The target is a GNAT family N-acetyltransferase from Pseudomonadota.

Target sequence: MSKLPVAPKGCSEIPGGHIATIVTNLEMLQKPLLRPATMPEDVTFVRMVDPDLSEYRALFLKVGERWMWFSRVLMEDGALREILTNPKVESFEIREGNEAIGLLELDFSELDQCELSFLGLTAAATGKGLGRAIMNVAVEQAWSRQIRRFWVHTCTFDHPAALEFYIRTGFTPFSRQLEVVPDPRLSGVLPMHAAPHVPIIQPQP

Starting nanobody, numbered sequentially along the chain: QVQLQESGGGLVQAGGSLRLSCAASGNPDLLGNLGWYRQAPGKEREFVAAILASLTRFYADSVKGRFTISRDNAKNTVYLQMNSLKPEDTAVYYCASNRGLYWGQGTQVTVSS

Computed backbone of the complex, before any changes:
């Protein structure tokens, strides 16, 4: 994508009303050897094709608001619908029985590669030992197409175990970025209680 | 190389049921993701359901709750149990491996009003 400026050495001030994170980009250039993991029989993946946008955003928030996921809520309806109707973007609701417990999204839009755009479980489903099994499914789905590269990004707002989990899966870090954005809780994109591990700092007078 | 052979299609009244079968053979590295797609007259081929060798199951939202996919790994055979059929389910159903890398010949399913 576009070339980004290099962050200066030293300490930089973050404006009030903003949040800052370190984004780590990771990739695998060949299908890794996967450690076996058992998926419960009642866990299924439901492909969302042209879903209702409010229902999609509700699932997105249910899975990700505590980790500061805001992009698909902030995005305009037209842009979001374009993504979700693109056949190269595969969005799955993960269910346990009839209950939605997660979101998996794989993006094959770029030639010969796949991005793991979103992978997450609801708070209630976290800790049930499903992470490895779901990651195995994501890897199998990505590499079932003729790709040369499967990549993901994670940031310091995410679950603290996420980076290590990707590395143990077989992803290798290849770049980092500083991202500074307006705090989405102050604009109402996320509720004020979202991501309690990220302090809110009001704009300065 | 993969060979896929469908069976079980036919004519059924709305509300009825059918069970499709797909016998798969060939390179086992290409049989890990088996599934069903369908194509109605004048429409594009669409995803219906898939099952991995691990028995993990995927469904299109349009068929979730009505269709059940299953797999016998010993026979490399995949089944699609289709319940509560609607006229909108009328299509040629194709077995596929690796998300459409290989296709069967298709089996016609017709649901009458």
């Amino acid at each position: 994508m576009s070339k980004l400026p290099v962050a200066p050495k030293g300490c930089s001030e973050i404006p009030g009303g903003h949040i800052a994170t370190i984004v780590t980009n990771l990739e695998m250039l060949q299908k890794p050897l996967l450690r076996p993991a058992t998926m419960p029989e009642d866990v299924t993946f439901v492909r969302m094709v042209d879903p209702d946008l409010s229902e999609y955003r509700a699932l997105f928030l249910k899975v990700g608001e505590r980790w500061m996921w805001f992009s698909r809520v902030l995005m305009e309806d037209g842009a979001l619908r374009e993504i979700l109707t693109n056949p190269k973007v595969e969005s799955f609701e993960i269910r346990e029985g009839n209950e939605a417990i997660g979101l998996l999204e794989l993006d094959f839009s770029e030639l010969d590669q796949c991005e793991l755009s979103f992978l997450g479980l609801t708070a209630a489903a976290t800790g049930k030992g499903l992470g490895r099994a779901i990651m195995n499914v994501a890897v199998e789905q990505a590499w079932s197409r003729q790709i040369r590269r499967f990549w993901v990004h994670t940031c310091t707002f995410d679950h603290p175990a996420a980076l290590e989990f990707y590395i143990r899966t077989g992803f290798t870090p290849f770049s980092r970025q500083l991202e500074v954005v307006p705090d989405p809780r102050l604009s109402g994109v996320l509720p004020m209680h979202a991501a309690p591990h990220v302090p809110i700092i009001q704009p300065q007078p | 190389q993969v060979q896929l052979q469908e069976s079980g299609g036919g004519l059924v009244q709305a509300g009825g049921s059918l069970r499709l079968s797909c016998a798969a053979s060939g390179n086992p590295d290409l049989l890990g993701n088996l599934g069903w797609y369908r194509q109605a007259p004048g429409k594009e081929r669409e995803f219906v359901a898939a099952i991995l060798a691990s028995l993990t199951r995927f469904y299109a939202d349009s068929v979730k709750g009505r269709f059940t996919i299953s797999r016998d790994n010993a026979k490399n055979t995949v089944y699609l149990q289709m319940n509560s059929l609607k006229p909108e389910d009328t299509a040629v159903y194709y077995c596929a491996s690796n998300r459409g890398l290989y296709w069967g010949q298709g089996t016609q399913v017709t649901v009458s009003s």

Every structure and every change in binding described here is computed, not measured.

## Design 1: T56Y

T56Y appears to impair binding to the target severely. In the starting design, Thr56 of the binder's CDR2 rests against the target's Phe45, on a strand, and Val137, on a helix. With tyrosine there, the complex cannot be modelled reliably, so there are no new contacts to compare. A plausible inference is that the space between strand and helix suits a compact side chain and cannot take an aromatic ring. The starting design remains the incumbent.

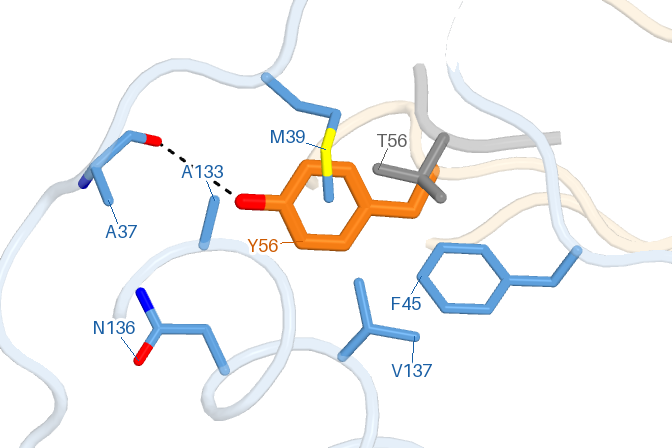
T56Y near target Phe45 and Val137, with the old side chain in gray, the new one in orange and the target's residues in blue. Only one of the repeated predictions is pictured each time, with dashes for its possible hydrogen bonds; some don't hold up in repeat predictions, and the text doesn't count them.

## Design 2: R57K/R99N

There is reason to expect that R57K/R99N makes binding to the target stronger. In CDR2, Lys57 keeps the backbone-to-backbone hydrogen bond that Arg57 makes with target Phe45, but gives up the bond to the backbone of target Glu41.

In CDR3, Arg99 forms a salt bridge with target Glu90 and a hydrogen bond to the backbone of target Gln141, yet it also lies against the like charge of target Arg145. Asn99 loses both bonds, stays against Arg145 and hydrogen-bonds to target Ser144. Nearby, binder Asn98 now meets Ser144, and binder Leu101 meets target Gln146. Relief of charge repulsion may outweigh the lost salt bridge, although neither substitution can be credited alone. Both are carried forward in the new incumbent.

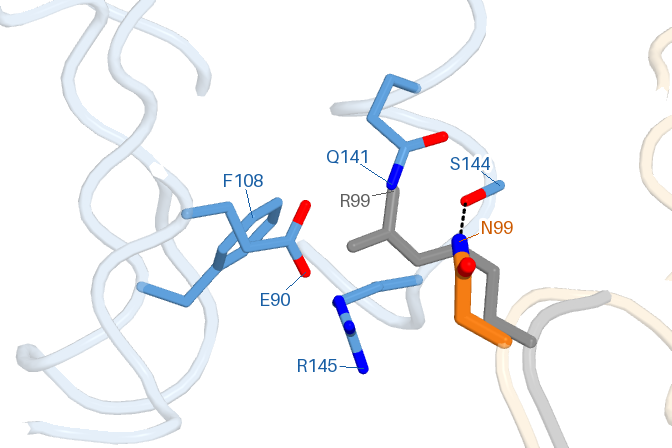
R99N with target Glu90, Phe108, Gln141, Ser144 and Arg145.

## Design 3: N33R/F58I

Relative to the incumbent, N33R/F58I seems to strongly disfavor complex formation with the target. The incumbent's Asn33, in CDR1, hydrogen-bonds to target Gln141, while its Phe58, in CDR2, covers target Phe45, Phe92, Val137 and Gln141. The variant has no dependable placement on the target. It swaps a short amide for a long cation and a flat ring for a smaller branched chain, and this design alone cannot say which matters. Neither is kept.

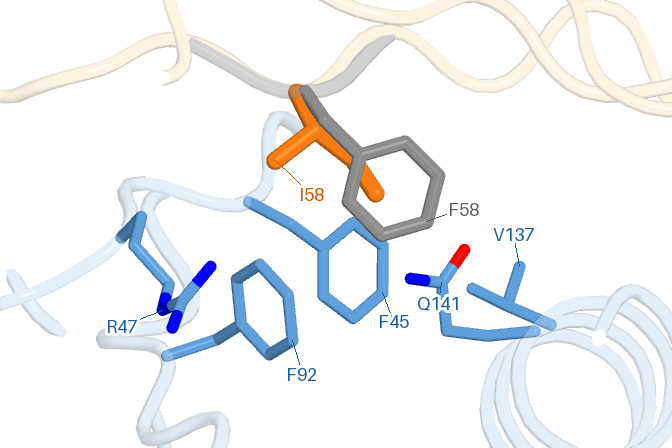
F58I, with the variant laid onto the earlier design's pose, beside target Phe45, Arg47, Phe92, Val137 and Gln141.

## Design 4: N98S

N98S appears to impair binding to the target considerably. Asn98 in CDR3 lies against target Ser144, whereas Ser98 instead makes a hydrogen bond, through its backbone, to target Arg145. The larger changes are at other binder positions: Asn33 loses its bond to target Gln141, and Asn99 loses both its bond to Ser144 and its contact with Arg145. This suggests that Asn98 helps position the surrounding loops against the end of the target helix, a job the smaller serine does less well. Asn98 stays.

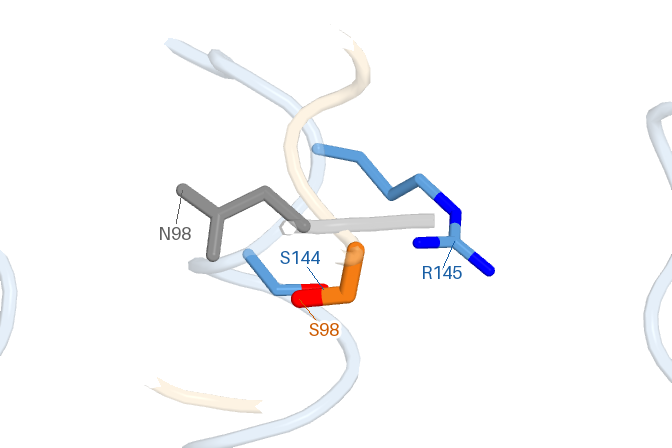
N98S with target Ser144 and Arg145.

## Design 5: F58I

There is reason to expect that F58I, now on its own, makes binding to the target neither stronger nor weaker. Ile58 still touches the target's Phe45 and Phe92 but no longer reaches Val137 or Gln141. Meanwhile binder Asn99 gains a hydrogen bond to Gln141, which may offset the loss. Hydrophobic contact with the target's phenylalanines seems to be the main requirement here. Since isoleucine is tolerated, the result of design 3 points to N33R, alone or in combination. The incumbent keeps Phe58.

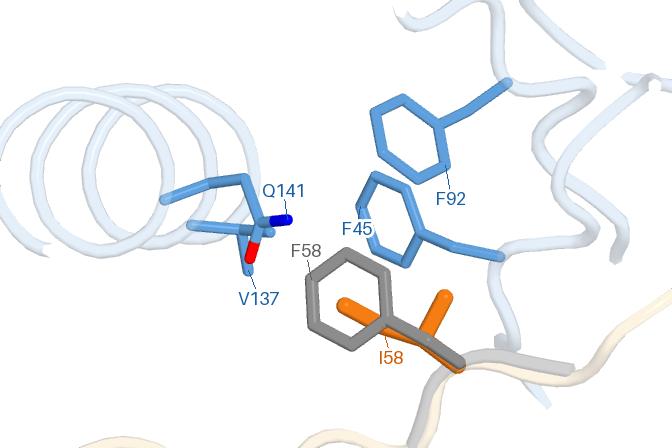
F58I with target Phe45, Phe92, Val137 and Gln141.

## Design 6: N99D

Relative to the incumbent, N99D seems to disfavor complex formation with the target. Asn99 hydrogen-bonds to target Ser144 and leans on Arg145, while Asp99 only grazes Ser144 and Gln146. The rest of the binder adjusts: Asn98 picks up hydrogen bonds to target Gln141 and Arg145, and Asp61 touches target Val46, but Asn33 and Phe58 both lose hold of Gln141.

An acid might look like a natural partner for Arg145, yet no salt bridge appears. Aspartate lacks the amide's hydrogen-bond donor, and target Glu90, within reach of the original arginine, may also repel it. The incumbent is unchanged.

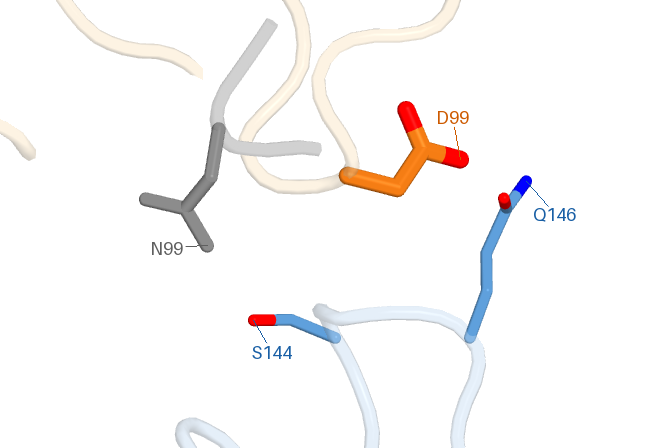
N99D, with the old binder laid onto the new pose, beside target Ser144 and Gln146.

## Design 7: N33D

N33D appears to impair binding to the target drastically. The incumbent's Asn33 hydrogen-bonds to target Gln141, and with Asp33 no credible arrangement of the complex emerges. The side chains are almost the same size, so the likely cause is chemical: a carboxylate cannot donate a hydrogen bond and is costly to bury without a countercharge. The substitution is dropped.

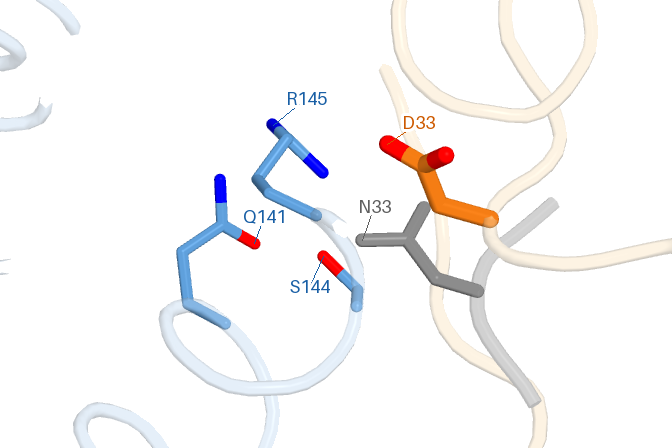
N33D with target Gln141, Ser144 and Arg145.

## Design 8: L52V

There is reason to expect that L52V makes binding to the target weaker. Leu52 in CDR2 only brushes Val137 and Glu140 on the target helix, and the shorter Val52 has no consistent contact with the target at all. Binder Phe58 also loses its contact with target Gln141. Leucine's reach may therefore matter more than its light touch implies, perhaps by helping to seat CDR2 on the helix. Leu52 is retained.

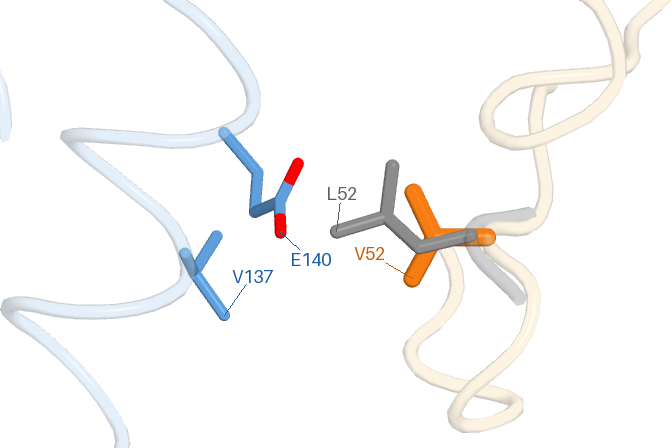
L52V with target Val137 and Glu140.

## Design 9: N99Q

Relative to the incumbent, N99Q seems to strongly favor complex formation with the target. Gln99 preserves Asn99's hydrogen bond to target Ser144 and its contact with Arg145, and adds hydrogen bonds to both the side chain and the backbone of target Gln141. One extra methylene apparently lets the amide reach these partners together. It recovers the backbone bond that the original Arg99 makes, without putting a positive charge beside Arg145. Gln99 joins Lys57 in the new incumbent.

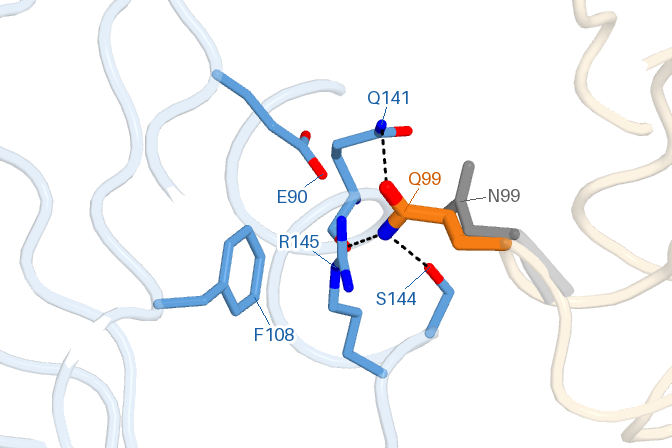
N99Q with target Glu90, Phe108, Gln141, Ser144 and Arg145.

## Design 10: N33H

N33H appears to improve binding to the target. His33 maintains the hydrogen bond that Asn33 makes to target Gln141 and also settles against Ser144, about one helical turn further on. Binder Leu52 now sits more firmly against target Glu140. The imidazole can donate or accept a hydrogen bond, much like an amide, and its modest extra surface probably fills the site better. This design becomes the incumbent, carrying His33, Lys57 and Gln99.

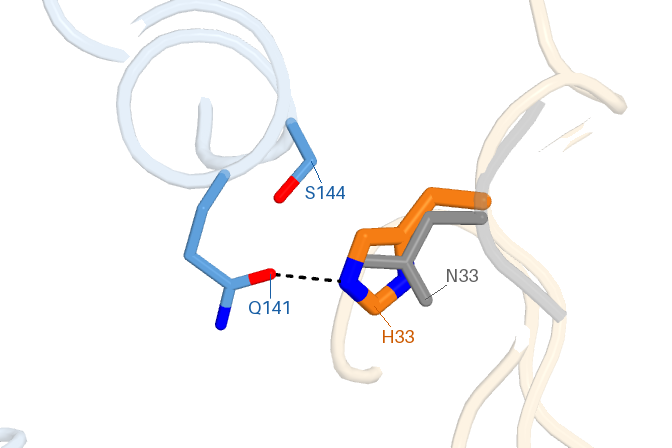
N33H with target Gln141 and Ser144.

## Design 11: H33Y

There is reason to expect that H33Y makes binding to the target much weaker. Like His33, Tyr33 hydrogen-bonds to target Gln141 and touches Ser144, and it adds close packing against Gln141. The contacts do not explain the outcome. The longer ring may be hard to accommodate without strain, but that is conjecture. His33 stays.

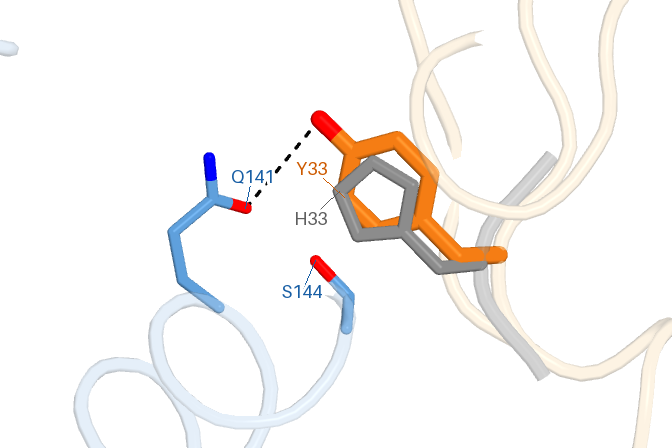
H33Y with target Gln141 and Ser144.

## Design 12: L52I/F58L

Relative to the incumbent, L52I/F58L seems to disfavor complex formation with the target by a wide margin. The incumbent's Leu52 lies on target Val137 and Glu140, and its Phe58 spans target Phe45, Phe92, Val137 and Gln141. The variant cannot be placed on the target with any certainty. Both substitutions conserve hydrophobicity but change shape, so the fit around Val137 may be disturbed from two sides. Isoleucine branches close to the backbone, as does the valine of design 8, but the effects of the pair cannot be separated. Neither is carried forward.

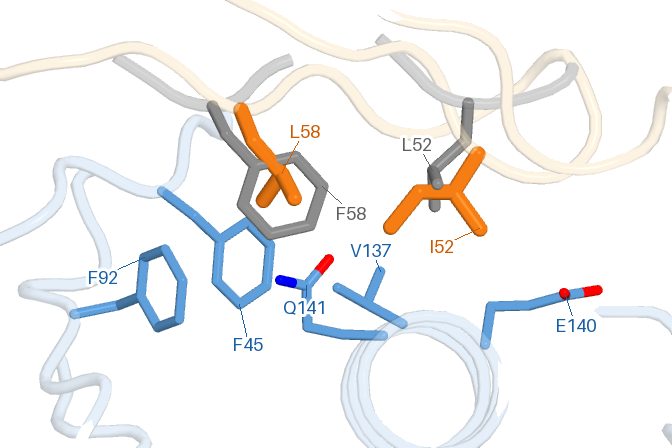
L52I/F58L with target Phe45, Phe92, Val137, Glu140 and Gln141.

## Design 13: H33R

H33R appears to impair binding to the target sharply. Arg33 still hydrogen-bonds to target Gln141 but loses the contact that His33 makes with Ser144. A long, flexible cation probably fits this site poorly, which supports the suspicion about arginine in design 3. Taken with the aspartate and tyrosine results, this suggests that binder position 33 suits a compact, largely neutral polar group. The incumbent stands.

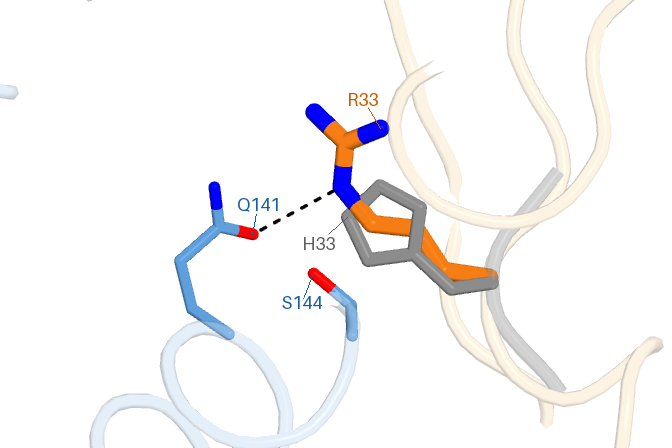
H33R with target Gln141 and Ser144.

## Design 14: Q99E

There is reason to expect that Q99E makes binding to the target far weaker. Gln99 hydrogen-bonds to target Gln141 and Ser144 and rests against Arg145, whereas the Glu99 variant yields no trustworthy model of the complex. Glutamate has the same reach but cannot donate a hydrogen bond to a backbone carbonyl, and it would bring negative charge near target Glu90. As in design 6, the acid fares worse than the matching amide, so Gln99 is kept.

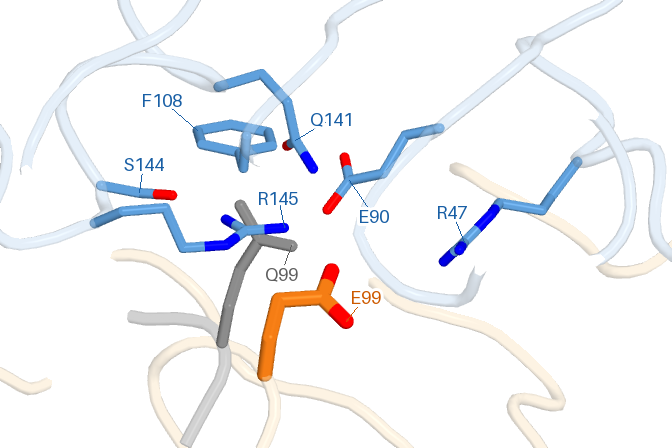
Q99E with target Arg47, Glu90, Phe108, Gln141, Ser144 and Arg145.

## Design 15: G32Q

Relative to the incumbent, G32Q seems to leave complex formation with the target essentially unaffected. Gly32 in CDR1 makes no lasting contact with the target, and Gln32 only skims target Glu140. The position probably lies at the rim of the interface, where a polar side chain can stay in solvent at little cost or benefit. The incumbent keeps its glycine.

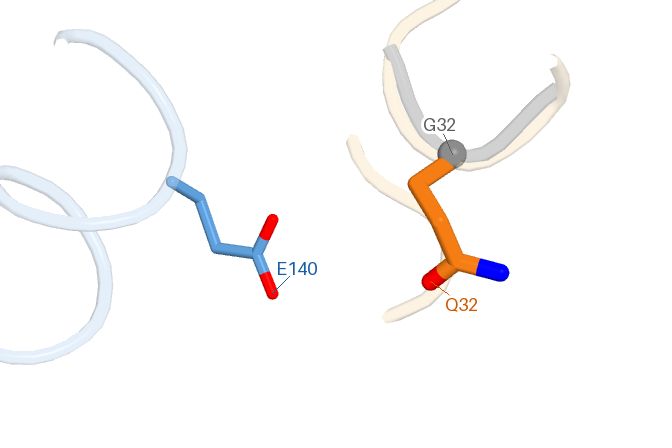
G32Q with target Glu140.

## Design 16: F58I/Y59G

F58I/Y59G appears to impair binding to the target. As before, Ile58 holds target Phe45 and Phe92 but lets go of Val137 and Gln141. Gly59 preserves the backbone hydrogen bonds that Tyr59 makes with target Phe45 and Arg47, but loses the ring's contact with Thr44. Binder His33 gains some packing against Gln141.

F58I was about neutral in an earlier background, so suspicion falls on Y59G, which removes a side chain and may loosen the paired strand. Y59G is not tested alone, however. Neither substitution is kept.

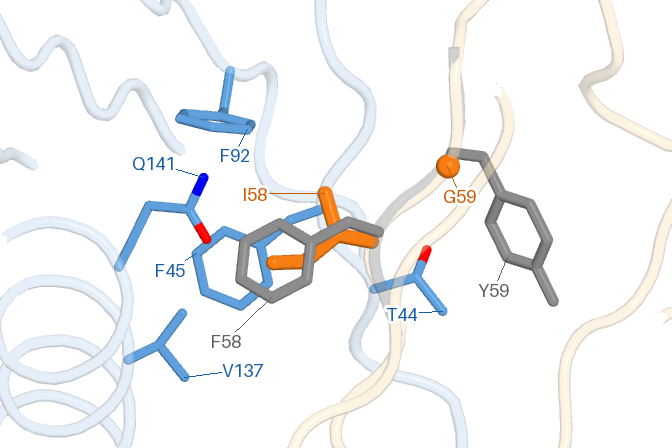
F58I/Y59G with target Thr44, Phe45, Phe92, Val137 and Gln141.

## The resulting nanobody

The best overall is design 10, which differs from the start by N33H/R57K/R99Q. It is predicted to bind far better than the starting nanobody, and its interface is modelled with confidence.

Final sequence: QVQLQESGGGLVQAGGSLRLSCAASGNPDLLGHLGWYRQAPGKEREFVAAILASLTKFYADSVKGRFTISRDNAKNTVYLQMNSLKPEDTAVYYCASNQGLYWGQGTQVTVSS

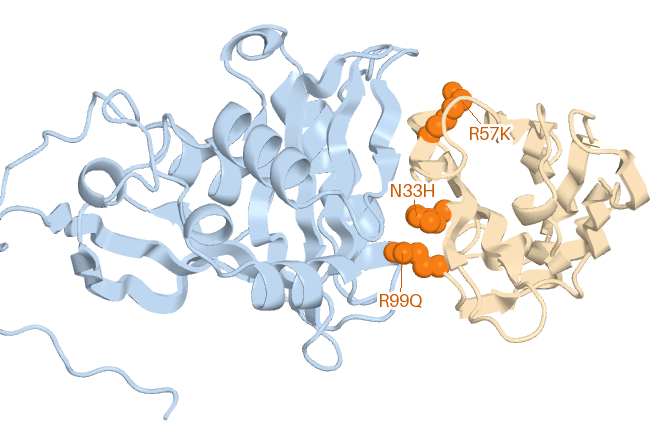
The whole final complex, with the target in pale blue, the binder in pale orange and the side chains that differ from the start as orange spheres.

## What the target wants

The predictions favor a binder that pairs with the target's strand at Phe45 to Arg47, using the backbone of binder Lys57, Tyr59 and Asp61, with framework Phe47 and Lys64 resting on target Arg47 and Val46. Beside that strand, the patch formed by target Phe45, Phe92 and Val137 calls for well-fitted packing. On the binder, that means a compact Thr56, a Leu52 long enough to reach the helix, and a hydrophobic residue at 58, where phenylalanine and isoleucine fare similarly. The ring of Tyr59 is probably worth keeping.

At target Gln141, Ser144 and Arg145, the predictions favor neutral hydrogen-bonding side chains of the right length: histidine at binder position 33 and glutamine at 99, supported by Asn98. They disfavor acids at 33 or 99, arginine or tyrosine at 33, tyrosine at 56, and shortening to valine at 52 or serine at 98. Position 32 accepts glutamine but gains nothing evident from it.